Designing a nanobody against ribonuclease P protein

The target is the protein component of ribonuclease P from Chloroflexota: MQSRFRLSEDKRFAEIHREGLSVANRLLVVRVLQNGLSHNRYAFMVSKRLGNAVTRNKIRRRLREVVRNTRVTTGWDAVFIVRKGAEFADFTALRQSAQNVLDRANILDEHSEKETL

The starting nanobody, numbered sequentially along its chain: QVQLVESGGGLVQAGGSLRLSCAASGYTRIINAFGWFRQAPGKEREGVAAMGYGGRRTLYADSVKGRFTISRDKGKNTVYLQMDSLKPEDTATYYCAAGTGALNPDKFGHWGQGTQVTVSS

Computed backbone of the complex, before any changes:
């Protein structure tokens, strides 16, 4: 079952790569582009170089949890590209990294404070 | 194509308040920053306030900090500048702007026509 919050279209990925605003830190790159919808869509690109399927799925699960608990303003597609080193980061480091790039992309809600637990 | 239309300018006594509005219409693929700029006769255009699309990030010129507030109504696609404790030095044409990336003048590619604010002593 595909979530309405999932990016899955190859044409859209190419468009975000070409036209999107890119923000990076040590663990993550995020590319963002307005989508004209009433909701956000996310993709999490985790290279096979970062580990086996268990490791990569753990990173994706953690990042999905972070975005679920982050007040991102509506109408944006965001592609996270996970950088080398993220496989060794704890959840707090991943959360801070994701929130940092989203904030610097200017798409966090005015009241974007979430529970850290 | 983005269009920006300012309103709310006028004549006001020193110490008074005005609220400027900027209605945004049309849509480009990426607008992630909004700003207010002003220009007095014979002076260079200067940044007054800016905010990120989501509203969390804001920036103010030192000359207006504590007196002016930028805000946004997400439902109405409208950006505001609340101007309190107005001074004669605030007299200028005020422009709404929209852009991408960093919150600085060089990144604003879309501009309104301007609205006049006149503060009398």
């Amino acid at each position: 079952m595909q979530s309405r919050f999932r990016l899955s279209e190859d044409k859209r990925f190419a468009e975000i790569h070409r036209e999107g605003l890119s923000v990076a830190n040590r663990l993550l790159v995020v590319r963002v582009l307005q989508n004209g919808l009433s909701h956000n869509r996310y993709a999490f690109m985790v290279s096979k170089r970062l580990g086996n399927a268990v490791t990569r799925n753990k990173i994706r699960r953690r990042l999905r949890e972070v975005v679920r608990n982050t007040r991102v303003t509506t109408g944006w597609d965001a592609v996270f590209i996970v950088r080398k080193g993220a496989e060794f980061a704890d959840f707090t480091a991943l959360r801070q990294s994701a929130q940092n790039v989203l904030d610097r992309a200017n798409i966090l809600d005015e009241h974007s404070e979430k529970e850290t637990l | 194509q983005v269009q920006l239309v300012e309103s709310g300018g006028g004549l006001v006594q020193a110490g008074g308040s005005l609220r400027l509005s900027c209605a945004a219409s049309g849509y480009t693929r990426i607008i992630n920053a909004f700003g207010w700029f002003r220009q007095a006769p014979g002076k260079e255009r200067e940044g007054v306030a800016a905010m990120g699309y989501g509203g969390r990030r804001t920036l103010y010129a030192d000359s207006v900090k504590g007196r002016f507030t930028i805000s946004r109504d997400k439902g109405k696609n409208t950006v505001y500048l609340q101007m309190d404790s107005l001074k004669p030095e605030d007299t200028a044409t005020y422009y709404c702007a929209a852009g991408t990336g960093a919150l600085n003048p060089d990144k604003f590619g879309h501009w309104g026509q301007g609205t006049q604010v006149t503060v009398s002593s």

Every structure and binding effect described here is a computed prediction, not a measurement.

1. Problem: With Y to D at position 27, R to Y at 29, I to T at 31 and G to V at 55, is predicted binding tightened or loosened? Solution: Greatly loosened, by the look of the prediction. In the starting design, our first reference, the binder's R29 in CDR1 forms a salt bridge with target E15 and a backbone hydrogen bond with Q34. The other three positions only graze the target. The candidate has no reliable pose, and no single mutation can be blamed.

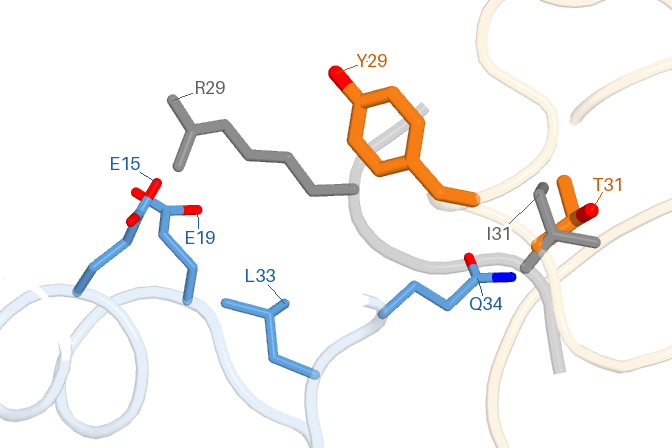
R to Y at 29 and I to T at 31, overlaid on the reference pose near target E15, E19 and Q34, with old side chains gray, new ones orange and target residues blue. Throughout, dashed lines are the polar contacts of just the one model drawn; the text goes by what most predictions agree on, which may be fewer bonds.

2. Problem: Would the candidate with G to I at position 54 be predicted to bind more weakly than the reference, or more strongly? Solution: Much more weakly, the prediction says. This CDR2 glycine makes backbone hydrogen bonds with target N106 and E110, and with isoleucine no convincing pose emerges. A branched side chain plausibly obstructs so close an approach.

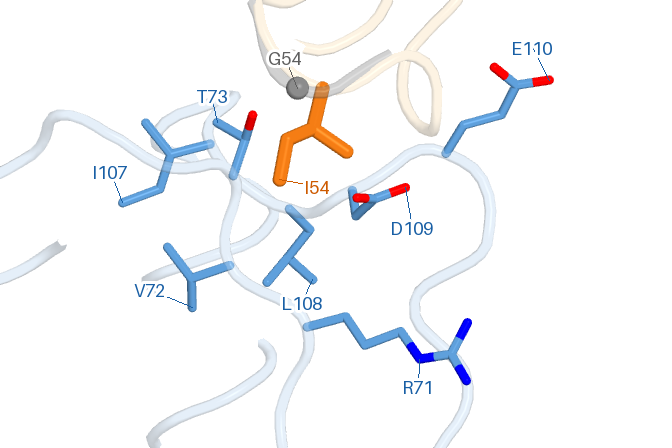
G to I at 54, overlaid on the reference pose near target T73, L108 and E110.

3. Problem: Would one expect the candidate with T to S at position 28 to bind less well than the reference? Solution: No, better binding is predicted. Both residues merely brush target Q34, so the contacts don't explain the gain from removing a methyl group in CDR1. This candidate becomes the reference.

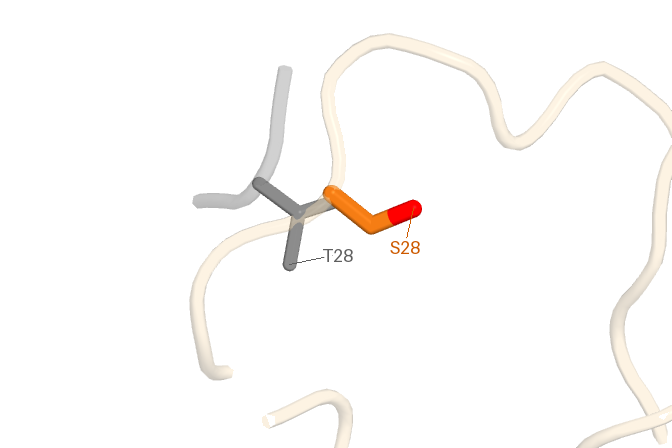
T to S at 28, with no target residue close enough to draw.

4. Problem: Would I regret ordering Y to V at position 53, R to G at 56, G to S at 101 and L to A at 103? Solution: Probably, as predicted binding falls sharply. The binder's Y53 rests against target Q34, T73 and W76, and its R56 forms a salt bridge with target D103. In CDR3, G101 hydrogen-bonds to target N106 through its backbone, while L103 hardly reaches it. No dependable pose remains, perhaps because two large CDR2 side chains disappear together.

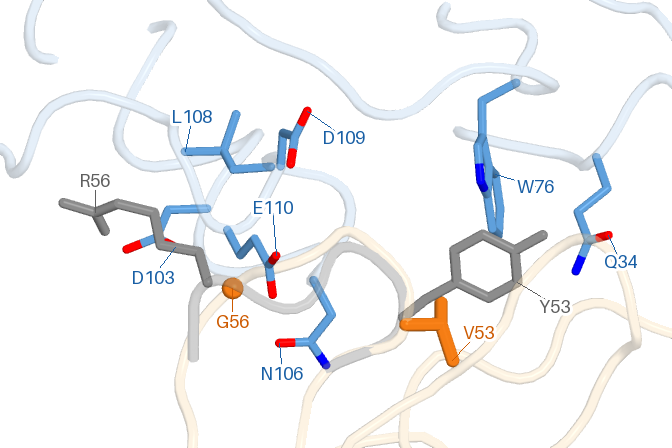
R to G at 56 and Y to V at 53, overlaid on the reference pose near target W76, D103 and L108.

5. Problem: Do I to E at position 30, N to M at 32, R to N at 57 and L to N at 103 tighten or loosen predicted binding? Solution: They loosen it considerably in the model. The binder's I30 lies against target L21, whereas E30 makes no lasting contact, and neither does N103. M32 adds packing on target W76 but lacks the old hydrogen bond to A105. The binder's N57 gains hydrogen bonds to target D103 and N106, while its R29 loses its hold on E19 and Q34. The new contacts apparently fail to cover the losses.

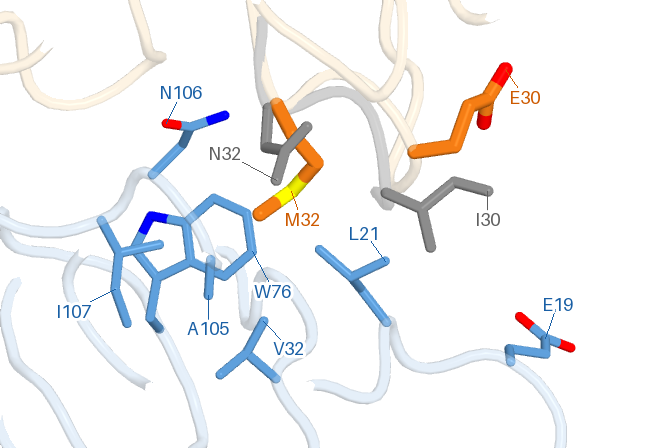
N to M at 32 and I to E at 30, near target E19, L21 and W76.

6. Problem: Would R to G at position 29, N to S at 32, R to K at 56 and R to Y at 57 make predicted binding weaker or stronger? Solution: Far weaker, the model suggests. In the reference, the binder's R29 pairs with target E15 and E19, N32 hydrogen-bonds to A105 and N106, and R56 and R57 both meet D103. Lysine preserves the charge at 56, but with both loops altered the model finds no trustworthy pose.

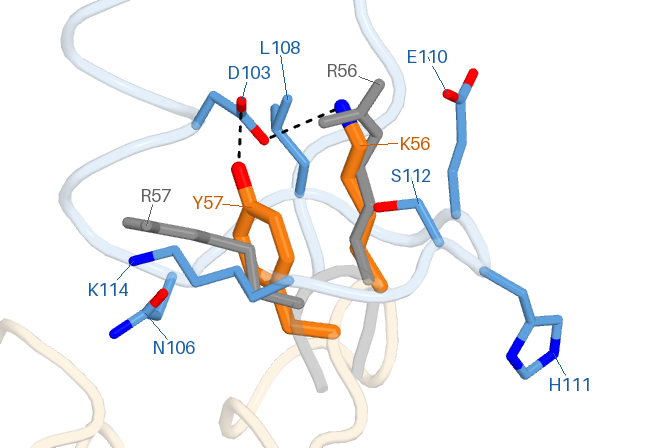
R to K at 56 and R to Y at 57, near target D103, N106 and L108.

7. Problem: Should we expect poorer binding from G to L at position 101? Solution: Yes, much poorer binding is expected. The binder's G101 backbone hydrogen-bonds to target N106, and the leucine candidate has no well-defined pose. With the surrounding loops as they stand, the added bulk may disturb that contact.

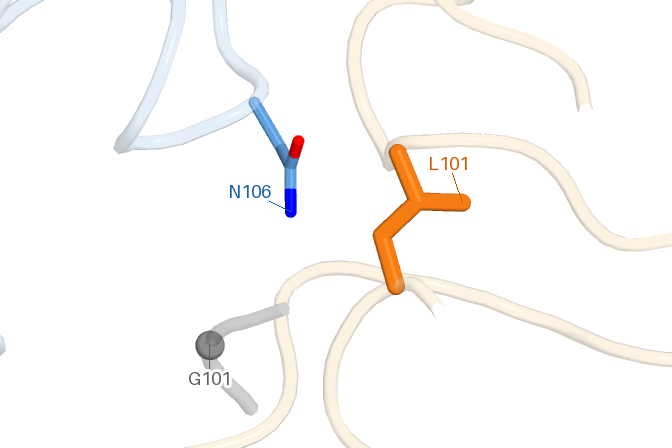
G to L at 101, overlaid on the reference pose beside target N106.

8. Problem: Is R to Q at position 56 something I'd regret ordering? Solution: Probably, since predicted binding gets worse. The binder's glutamine keeps the packing and backbone hydrogen bond with target L108. It loses the D103 salt bridge, the hydrogen bond to E113 and the packing against K114. This acidic stretch seems to prefer a long, positive side chain.

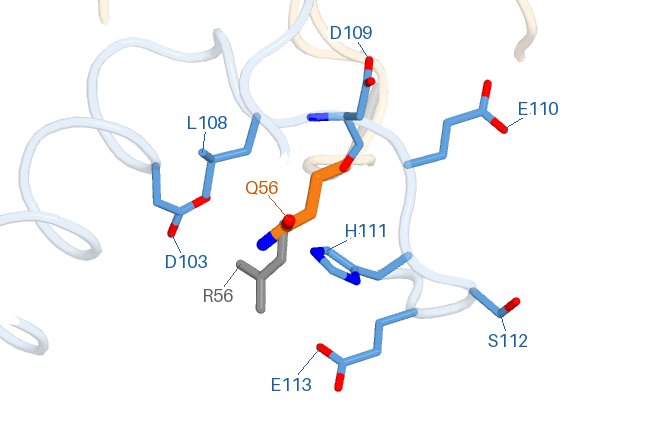
R to Q at 56, near target D103, L108 and E113.

9. Problem: With G to N at position 52, is computed binding tightened or loosened? Solution: Loosened a great deal, according to the model, which cannot place the binder with confidence. G52 in CDR2 only skims target N106, so lost contacts don't explain this. The loop may need glycine's small size or backbone freedom.

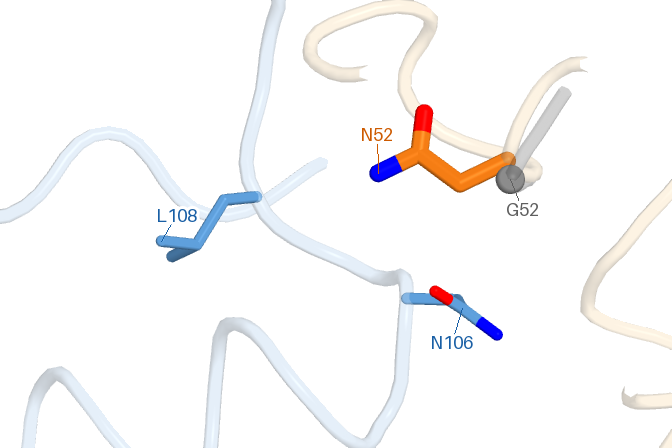
G to N at 52, near target N106 and L108.

10. Problem: Would Y to S at position 27, R to E at 29, I to F at 30 and G to L at 101 leave modelled binding weaker or stronger? Solution: Much weaker, by prediction, with no credible pose. The binder's Y27 has no stable contact to lose, but I30 meets target L21 and G101 bonds to N106. Reversing the charge at 29 could repel target E15 and E19, though the leucine at 101 already does badly alone.

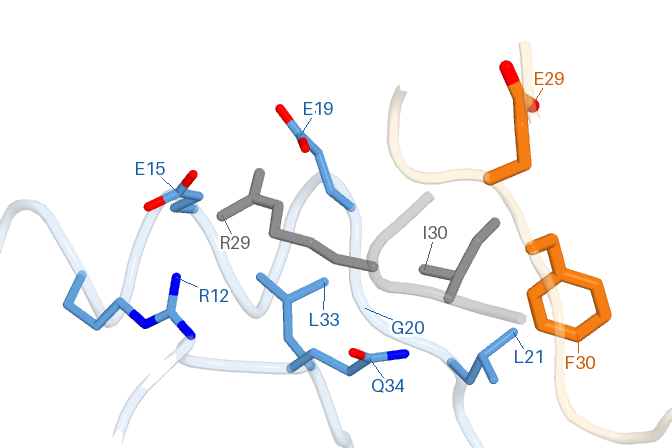
R to E at 29 and I to F at 30, overlaid on the reference pose near target E15, E19 and L21.

11. Problem: Would one expect the candidate with N to Q at position 32 to bind less well? Solution: Yes, far weaker binding is predicted. The binder's N32 hydrogen-bonds to the backbone of target A105 and, through its own backbone, to N106. Glutamine, one carbon longer, packs against L21 and W76 but makes neither bond, and the binder's G101 also lets go of N106. Losing these bonds without replacements is the likely cost.

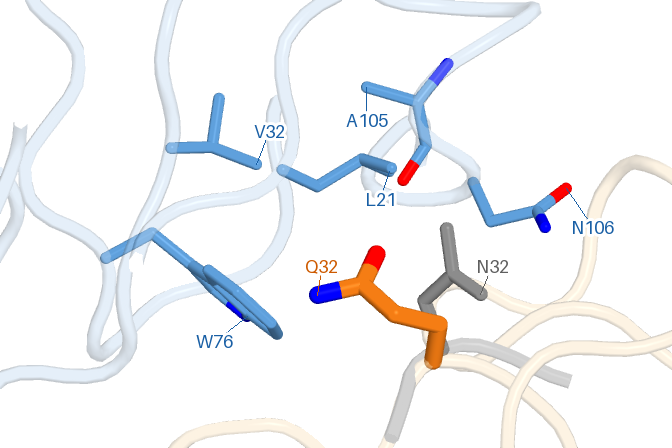
N to Q at 32, near target L21, W76, A105 and N106.

12. Problem: Would I regret ordering R to P at position 29, N to Y at 32, T to R at 100 and G to L at 101? Solution: No, predicted binding improves, and this candidate becomes the reference. The binder's Y32 trades the bonds to target A105 and N106 for hydrogen bonds to the backbone of L21 and V32, and packs against both and W76. A ring tipped with a hydroxyl suits such a greasy patch with exposed backbone. P29 gives up the salt bridges but keeps its contacts with target L33 and Q34, and it removes a positive charge near target R12. R100 lies against L21 as threonine did, and L101 now packs on N106. The binder's Y27 and R57 also gain hydrogen bonds to the target's backbone. No mutation can claim the credit alone, but the leucine's effect evidently depends on its company.

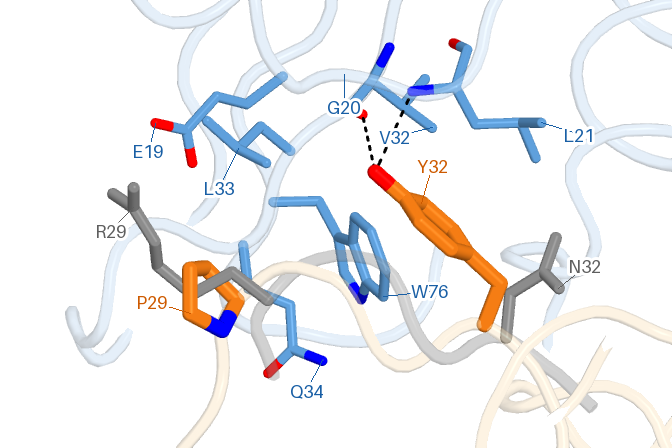
N to Y at 32 and R to P at 29, near target L21, V32, Q34 and W76.

13. Problem: Do Y to F at position 27, Y to E at 32, Y to M at 53 and G to T at 54 tighten or loosen predicted binding? Solution: They loosen it severely, going by the model, and leave no secure pose. Phenylalanine lacks the hydroxyl for the binder's Y27 bond to target Q34, and the rings at 32 and 53 that rest on target W76 are gone. Threonine also puts a branch at 54 beside target N106, as isoleucine did. Any of these could contribute.

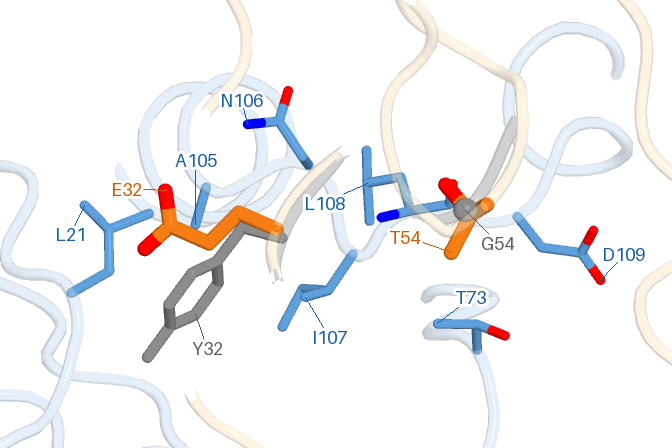
G to T at 54 and Y to E at 32, overlaid on the reference pose near target L21, T73 and N106.

14. Problem: Would P to R at position 29, I to T at 31, Y to G at 32 and L to F at 101 make predicted binding weaker or stronger? Solution: Far weaker in the model, which finds no firm pose. In the reference, the binder's P29 and I31 backbones bond to target Q34, and L101 leans on N106. Stripping away the Y32 ring that covers target L21, V32 and W76 is one plausible cause.

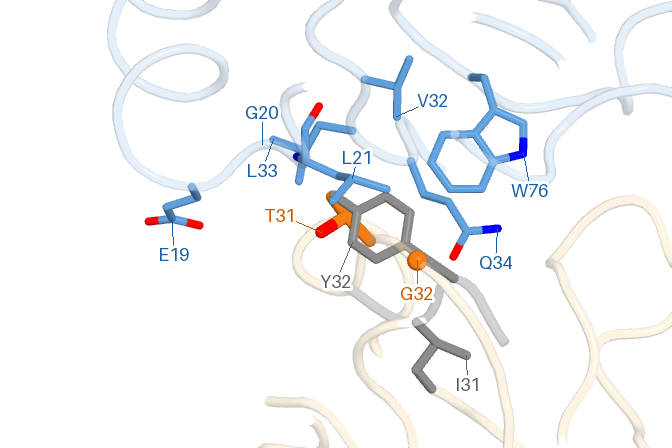
Y to G at 32 and I to T at 31, near target L21, V32, Q34 and W76.

15. Problem: Should we expect poorer binding from I to M at position 31? Solution: Yes, weaker binding is expected. The binder's I31 backbone hydrogen-bonds to target Q34, while methionine only brushes Q34 and W76. New contacts from the binder's Y27 to N35 and Y53 to Q34 don't appear to compensate. Isoleucine may hold CDR1 in a better shape.

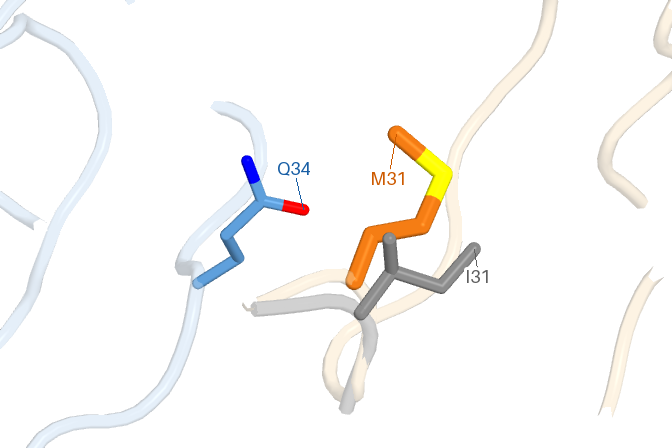
I to M at 31, beside target Q34.

16. Problem: Would I regret ordering I to T at position 30, G to P at 55, R to M at 56 and R to F at 57? Solution: Probably, because predicted binding drops steeply and the pose becomes uncertain. The binder's I30 and G55 touch the target only lightly, but R56 pairs with target D103 and R57 bonds to the backbone of R104. Hydrophobic replacements can do neither, and proline may strain CDR2 as well.

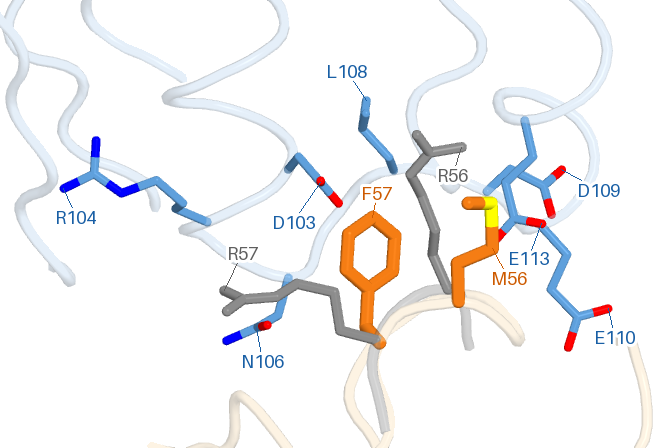
R to M at 56 and R to F at 57, overlaid on the reference pose near target D103, R104 and L108.

The best design is candidate 12, which carries T to S at position 28, R to P at 29, N to Y at 32, T to R at 100 and G to L at 101. It has a confidently modelled interface and is predicted to bind far better than the start: QVQLVESGGGLVQAGGSLRLSCAASGYSPIIYAFGWFRQAPGKEREGVAAMGYGGRRTLYADSVKGRFTISRDKGKNTVYLQMDSLKPEDTATYYCAAGRLALNPDKFGHWGQGTQVTVSS

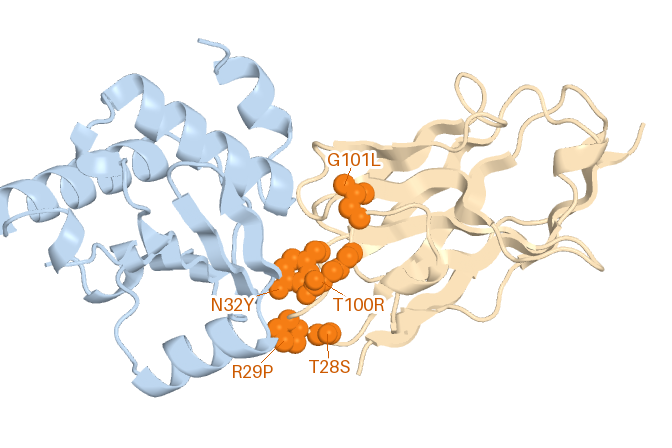
The final complex, with the target pale blue, the binder pale orange and the side chains that differ from the start as orange spheres.

The predictions favor a binder that covers target L21, V32 and W76 with tyrosines at 32 and 53, and bonds to target Q34 through Y27 and the backbones of P29 and I31. Serine at 28 is preferred to threonine for reasons that are unclear. P29, Y32, R100 and L101 are supported only as a set. In CDR2, the predictions favor glycines at 52 and 54 beside target N106 and a long, positive side chain at 56 for target D103, with R57 alongside reaching R104. They argue against adding bulk at those glycines, neutralizing 56, putting methionine at 31, or giving up the hydrogen bonds at 32 without replacing them.